Mutating a nanobody against a cytochrome P460 domain protein

The target is a cytochrome P460 domain-containing protein from a Planctomycetota bacterium.

Target sequence: MSEAVKVEMEIPDIEKMAHELWNKMQSENYHVNWKMWPGKEACYEGKEPHGAFLTTYVNTAAHEVIMQKKEKMPPGAIIIKENYMPDKNIASITVMHKIEGFAPDAFDWFWVKFAPNGKVMTEEKDGKTITLAGKVAGCIECHGKQTSNDYIFTSPLKLEHMY

Starting nanobody, numbered sequentially rather than by an antibody scheme: QVQLQESGGGLVQAGGSLRLSCKASGIIFRINRMTWYRQAPGKERELVALIFSNGATYTVDSVKGRFTISRDNVQNTVYLEMNNLKPEDTAVYYCNAYILLEGRHYWGQGTQVTVSS

Here is the predicted structure of the unmutated complex.
């Protein structure tokens, strides 16, 4: 296995990618212009590890998959989850972004958890500081339970029955 | 309902300063986020800065270090302090309030900022 070749050719700058994603979200004015996940109203109840209340926004590419039950999100799909505390104050903004070729073994999802000010959050695990952007093991471990639904828990992307 | 009234716009020379105000009235205790937008002639409306009810703020890179958003909870007013103004900051500035429980935005009518070179 040629790990050295992989390292030399294509190590993505994760921090730059997260910053660019945040800027794209803000420049598109997502909380004004984007649709919410169909069937999920603003401020719906969340569960661990997400906030007590959520609002989920989707760009056009993601919205079309959900509406048409196309089974998989295409490259360019963005899913934004605003995470709120029980008192309705914002805690974090978690994002899934489908980037062609980014993580073929994890359905090409780029994961990021932002603080409300757009700074990428970190966590401490086993004495290490883990940056919550890119191929984030904790996100993949949980969402990997939904491989039949493109790593998505929010609602089915497939037609259940055809009559 | 929420009503928003912007003020503090005007004509200023490059390098100068202005402070915009956005006073909120109505069902203001439900507002989760206040945002300043701007729109220059022929361009799309763009986000400038936002502040959440818990005091967290975000300011876009193009004005970071020059513009500061802040909030006065007693006066129910959000400010945009604009320093070192440049001609490219010329725009109509809009205030926006978001109510999470409604999933709704409320807009002010805007205030003009003109920066002369």
């Amino acid at each position: 296995m040629s790990e050295a070749v992989k390292v030399e050719m294509e190590i993505p700058d994760i921090e730059k990618m997260a910053h660019e994603l945040w800027n794209k979200m803000q420049s598109e004015n997502y909380h004004v212009n984007w649709k919410m996940w169909p069937g999920k109203e603003a401020c719906y109840e969340g569960k661990e590890p997400h906030g007590a209340f959520l609002t989920t926004y989707v760009n056009t590419a993601a919205h079309e998959v959900i509406m048409q039950k196309k089974e998989k999100m295409p490259p360019g799909a963005i899913i934004i989850k605003e995470n709120y505390m029980p008192d309705k104050n914002i805690a974090s903004i978690t994002v899934m972004h489908k980037i062609e070729g980014f993580a073929p073994d994890a359905f090409d999802w780029f994961w990021v958890k932002f603080a409300p000010n757009g700074k990428v959050m970190t966590e401490e695990k086993d004495g290490k500081t883990i940056t919550l952007a890119g191929k984030v093991a904790g996100c993949i471990e949980c969402h990997g339970k939904q491989t039949s639904n493109d790593y998505i828990f929010t609602s089915p992307l497939k037609l259940e029955h055809m009559y | 309902q929420v009503q928003l009234q912007e003020s503090g716009g005007g004509l200023v020379q490059a390098g100068g300063s202005l402070r915009l105000s956005c006073k909120a009235s109505g069902i203001i205790f439900r507002i989760n986020r206040m945002t300043w937008y701007r729109q220059a002639p022929g361009k799309e409306r763009e986000l400038v800065a936002l502040i959440f009810s818990n005091g967290a703020t975000y300011t876009v890179d193009s004005v970071k270090g020059r513009f500061t958003i802040s909030r006065d909870n007693v006066q129910n007013t959000v400010y945009l302090e604009m320093n070192n103004l440049k001609p490219e900051d010329t725009a109509v500035y809009y205030c926006n309030a978001y109510i999470l429980l409604e999933g709704r935005h409320y807009w002010g009518q805007g205030t003009q900022v003109t920066v002369s070179s």

Every structure and binding outcome described here is a computational prediction, not a measurement.

The first mutant is F52N, in the nanobody's CDR2 loop, where Phe52 packs against the target's Ile90 and Pro116. Predicted binding under F52N is severely impaired. The complex cannot be modelled with confidence, probably because a small, polar amide cannot cover these nonpolar side chains as a ring does.

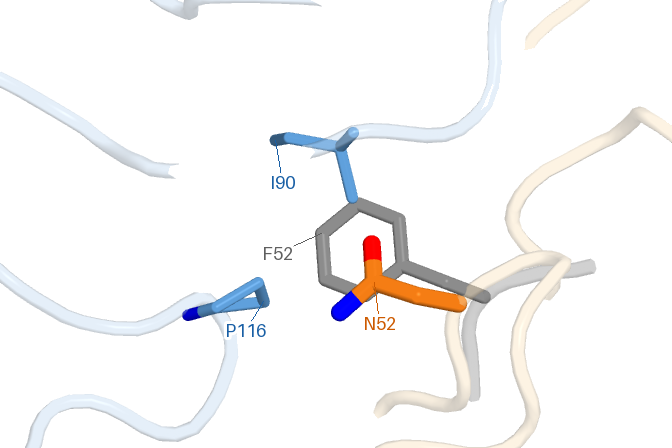
F52N beside the target's Ile90 and Pro116, with the old side chain in gray, the new one in orange and target residues in blue. Here and below, any dashes link polar atoms that lie close in one sampled model; the discussion ignores those that don't recur across predictions.

N32T/L100F changes two loops. In CDR1, Asn32 hydrogen-bonds to the backbone of the target's Lys88, while in CDR3, Leu100 rests against the target's Cys43, Tyr84 and Lys88. Computed binding strength seems far lower than for the parent sequence, the best design so far. No reliable pose emerges. Threonine may be too short for the hydrogen bond, or phenylalanine too bulky for its site.

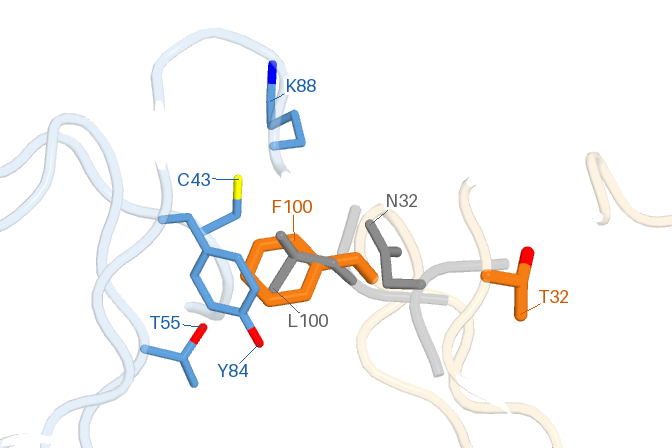
N32T/L100F laid onto the earlier design's pose, with the target's Cys43, Thr55, Tyr84 and Lys88.

Y98F removes the hydroxyl from CDR3's Tyr98, which hydrogen-bonds to the target's Tyr57. The mutant shows a predicted gain in affinity and becomes the parent sequence. Phe98 only grazes the target's Tyr57 and Tyr84, so the contacts do not explain the gain, though the hydrogen bond appears dispensable.

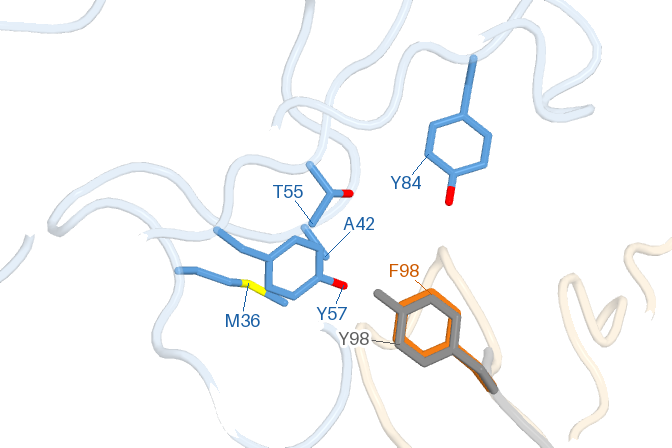
Y98F with the target's Met36, Ala42, Thr55, Tyr57 and Tyr84.

F52M puts a flexible, nonpolar chain in place of the ring lying on the target's Ile90 and Pro116. Grafting it onto the parent sequence greatly loosens the modelled grip. Met52 still reaches Ile90 but not Pro116, and the nanobody's Asn54 and Tyr58 lose their packing on the target's Asn89 and Asn117, respectively. Hydrophobicity alone seems insufficient; a flat ring may brace the whole loop.

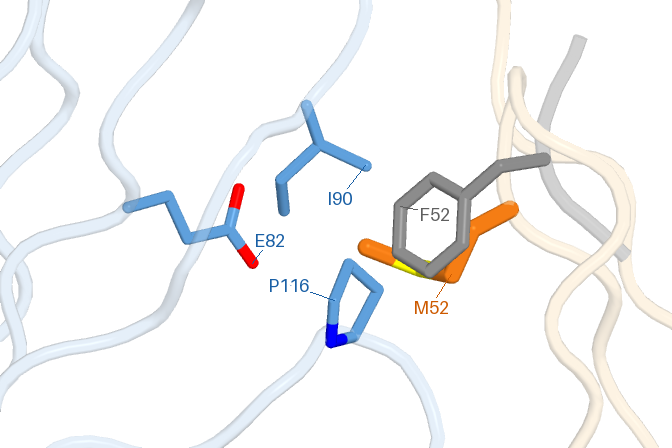
F52M with the target's Glu82, Ile90 and Pro116.

G103R adds a long, positive side chain in CDR3, where Gly103 just brushes the target's Ala42. With G103R, the nanobody is predicted to hold the target less firmly. Yet Arg103 packs against the target's Glu41 and Ala42, forms a salt bridge with the former and hydrogen-bonds to the backbone of the latter. These additions may not repay the loss of glycine, which allows backbone bends that other residues resist.

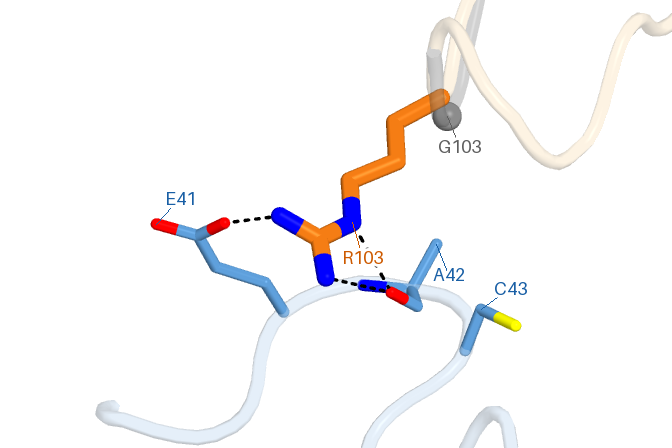
G103R with the target's Glu41, Ala42 and Cys43.

G103L places a branched, nonpolar side chain on the same glycine, at the edge of the target's Ala42. Of the two, parent sequence and mutant, the better predicted binder is the parent by a wide margin. The mutant's placement is uncertain. Two very different replacements now fare worse, suggesting that the loop needs glycine's smallness or flexibility.

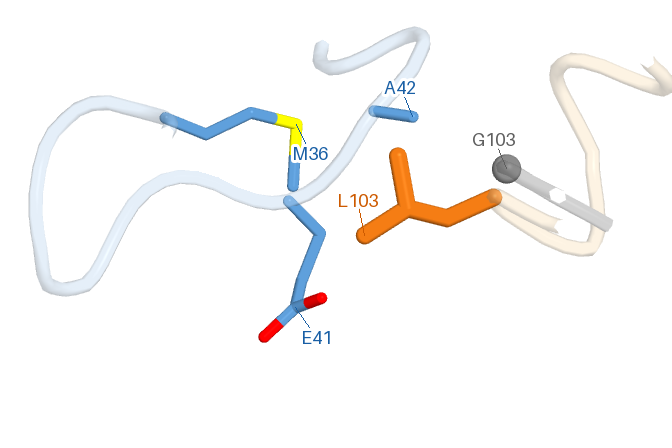
G103L with the target's Met36, Glu41 and Ala42.

In N54S/L100W, CDR2's Asn54 starts out packed on the target's Asn89 and hydrogen-bonded to its Ile90 backbone, and Leu100 sits against the target's Cys43, Tyr84 and Lys88. Binding under this pair is predicted to be badly impaired, and no dependable complex is found. Serine might fall short of the backbone and tryptophan might crowd its neighbors, but their effects cannot be separated.

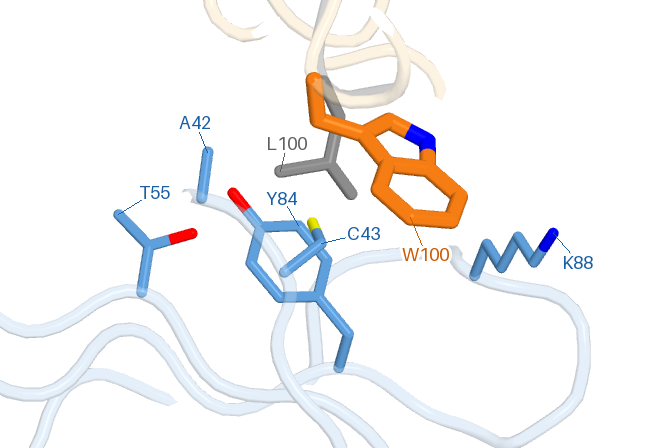
L100W with the target's Ala42, Cys43, Thr55, Tyr84 and Lys88.

R33I/F52L replaces CDR1's Arg33, which in the starting model packs on the target's His31 and forms a salt bridge with its Glu82, along with the ring covering the target's Ile90 and Pro116. Predicted binding strength seems far below that of the parent sequence. The pose is unresolved. Isoleucine lacks arginine's charge and reach, leucine lacks a flat face, and either loss could be responsible.

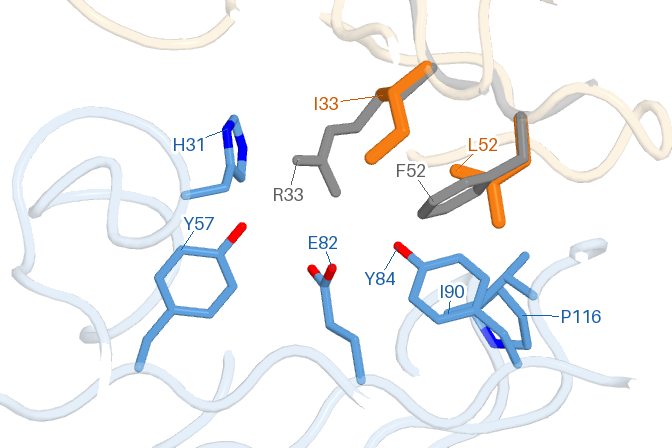
R33I/F52L laid onto the earlier design's pose, with the target's His31, Tyr57, Glu82, Tyr84, Ile90 and Pro116.

F29S makes a CDR1 residue small and polar; Phe29 has no consistent contact with the target. The mutant brings a large predicted gain in affinity and is carried forward with Y98F. Ser29 makes no lasting contact either, so the interface offers no direct explanation. Perhaps removing the ring lets CDR1 settle into a more suitable shape.

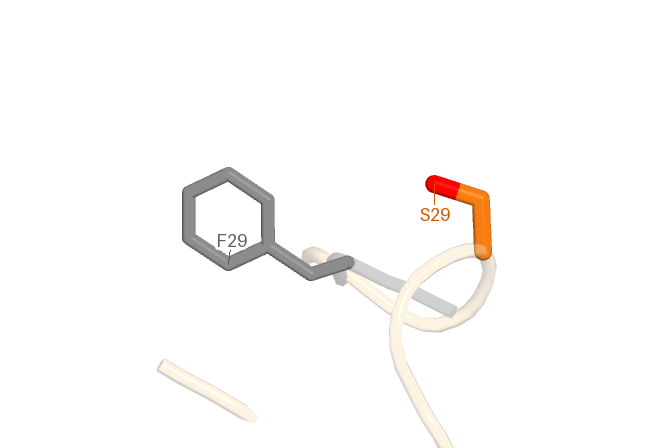
F29S, with the old binder laid onto the new pose and no target residue near enough to draw.

F52Y/F98Y adds a hydroxyl to each of two rings. Phe52 lies on the target's Ile90 and Pro116, and Phe98 now packs on its Met36. Grafting the pair onto the parent sequence improves the modelled grip, so this becomes the new parent, with Y98F undone. Tyr52 keeps the same partners, while Tyr98 only skims the target's Met36, Ala42 and Tyr57. Keeping an aromatic face at 52 probably preserves the packing, but the contacts do not explain the gain, and neither mutation can be credited alone.

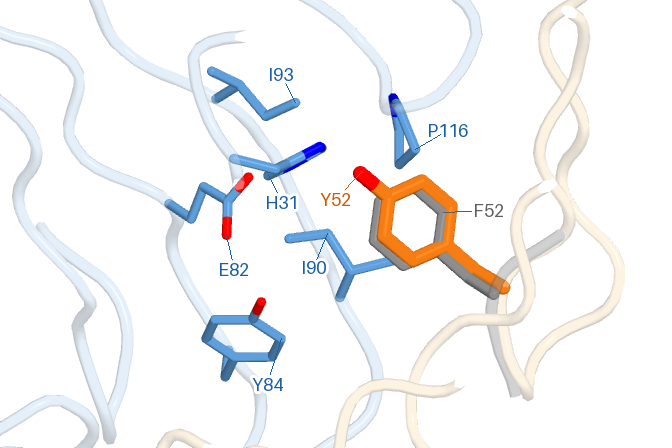
F52Y with the target's His31, Glu82, Tyr84, Ile90, Ile93 and Pro116.

Y52D substitutes a short, acidic side chain for the tyrosine on the target's Ile90 and Pro116. With it, the nanobody is expected to hold the target much less firmly. No trustworthy pose results. As with asparagine, the ring's coverage is gone, and burying a charge on a nonpolar patch would likely add to the cost.

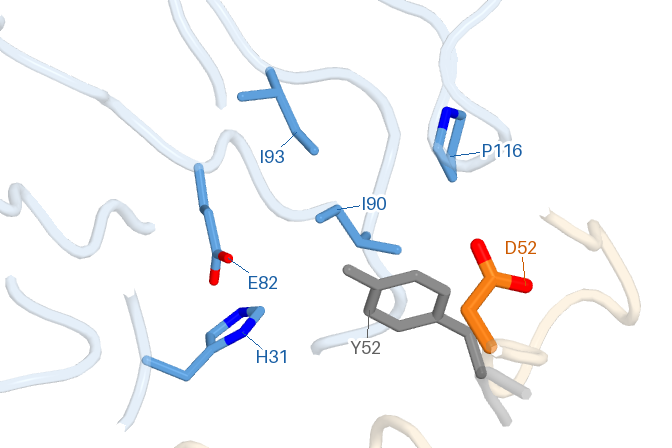
Y52D with the target's His31, Glu82, Ile90, Ile93 and Pro116.

R33K keeps the positive charge of Arg33, which in the current parent sequence packs against and hydrogen-bonds to the target's His31. Between parent and mutant, the predictions strongly favor the parent. Lys33 retains both interactions. Elsewhere, the nanobody's Tyr37 loses contact with the target's Val32 while its His105 gains it. This small shuffle hardly explains the drop, though arginine's broad, flat tip may fit in a way that lysine's amine cannot.

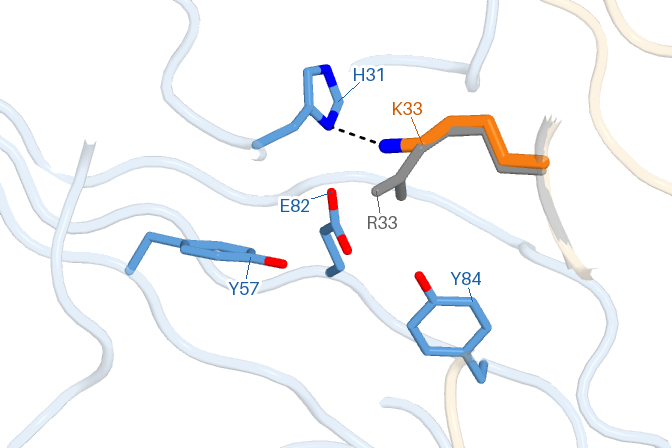
R33K with the target's His31, Tyr57, Glu82 and Tyr84.

T57H/G103L alters two peripheral residues: CDR2's Thr57 lightly touches the target's Asn117, as Gly103 does its Ala42. Computed binding under the pair is greatly impaired. His57 remains marginal, and Leu103 packs on Ala42. G103L alone was very costly in an earlier parent, so it could account for the loss, leaving the effect of T57H unknown.

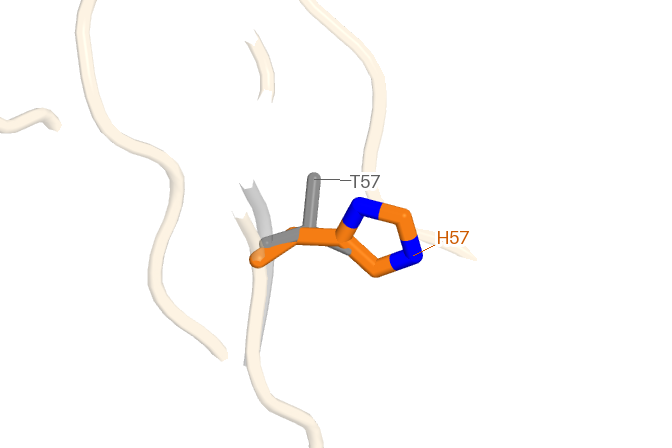
T57H, with no target residue close enough to be drawn.

N32W greatly enlarges Asn32, the residue hydrogen-bonded to the backbone of the target's Lys88. Modelled binding strength seems much lower than for the parent sequence. Trp32 keeps a hydrogen bond there and adds packing on the target's Tyr84 and Ile90, while the nanobody's Leu101 picks up the target's Cys43. However, the nanobody's Leu100 and Tyr37 lose the target's Lys88 and Val32, respectively. The large ring may make room for itself by shifting the rest of the interface.

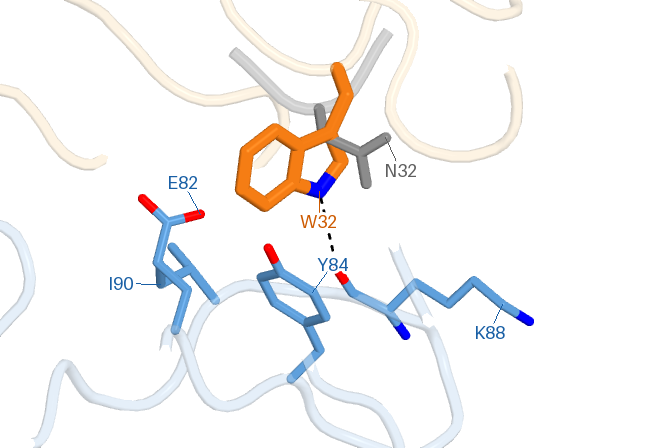
N32W with the target's Glu82, Tyr84, Lys88 and Ile90.

Y52R/L100Y replaces both the ring on the target's Ile90 and Pro116 and the leucine against its Cys43, Tyr84 and Lys88. The mutant shows a large predicted loss of affinity, and its position on the target remains uncertain. Arginine brings charge to a nonpolar patch, and tyrosine may overfill the leucine's site; either could be the cause.

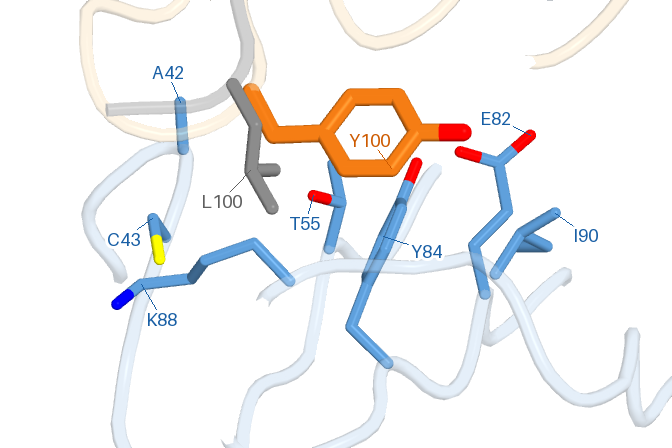
L100Y laid onto the earlier design's pose, with the target's Ala42, Cys43, Thr55, Glu82, Tyr84, Lys88 and Ile90.

The best design overall carries F29S/F52Y, with position 98 back to tyrosine. It has a confidently modelled interface and is predicted to bind far better than the starting nanobody.

Final sequence: QVQLQESGGGLVQAGGSLRLSCKASGIISRINRMTWYRQAPGKERELVALIYSNGATYTVDSVKGRFTISRDNVQNTVYLEMNNLKPEDTAVYYCNAYILLEGRHYWGQGTQVTVSS

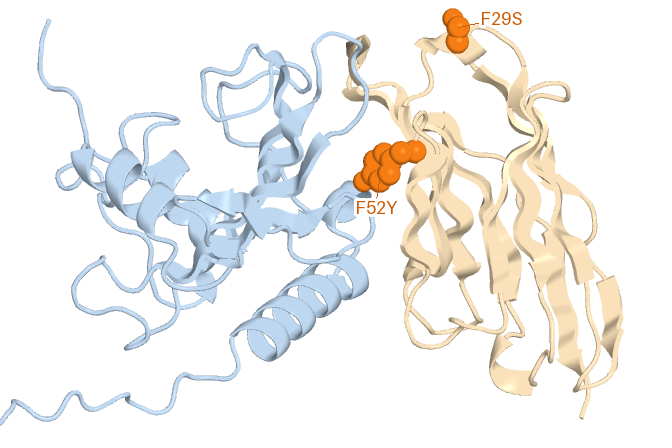
The whole final complex, with the target in pale blue, the nanobody in pale orange and side chains that differ from the start as orange spheres.

For this target, the predictions favor an aromatic ring at nanobody position 52, covering the target's Ile90 and Pro116. They favor the nanobody's Arg33 against the target's His31 and its compact Asn32 at the target's Lys88 backbone. Away from the interface, serine is preferred to phenylalanine at nanobody position 29, while the choice between tyrosine and phenylalanine at 98 remains unsettled.

The nanobody's Leu100, on the target's Cys43, Tyr84 and Lys88, and its Asn54, on the target's Asn89 and Ile90, also look worth keeping, although they were only mutated in pairs. Untested nanobody residues complete the modelled interface, including Tyr58 on the target's Trp22, Gln26 and Asn117, Asp61 at its His19 and Asn23, and Tyr37, His105 and Trp107 along its Asn29 to Val32 stretch.

In the nanobody, the predictions argue against nonaromatic residues at 52, lysine at 33, tryptophan at 32, bulky replacements for Gly103 and, more tentatively, rings at 100. They appear to reward preserving the existing fit more than adding contacts.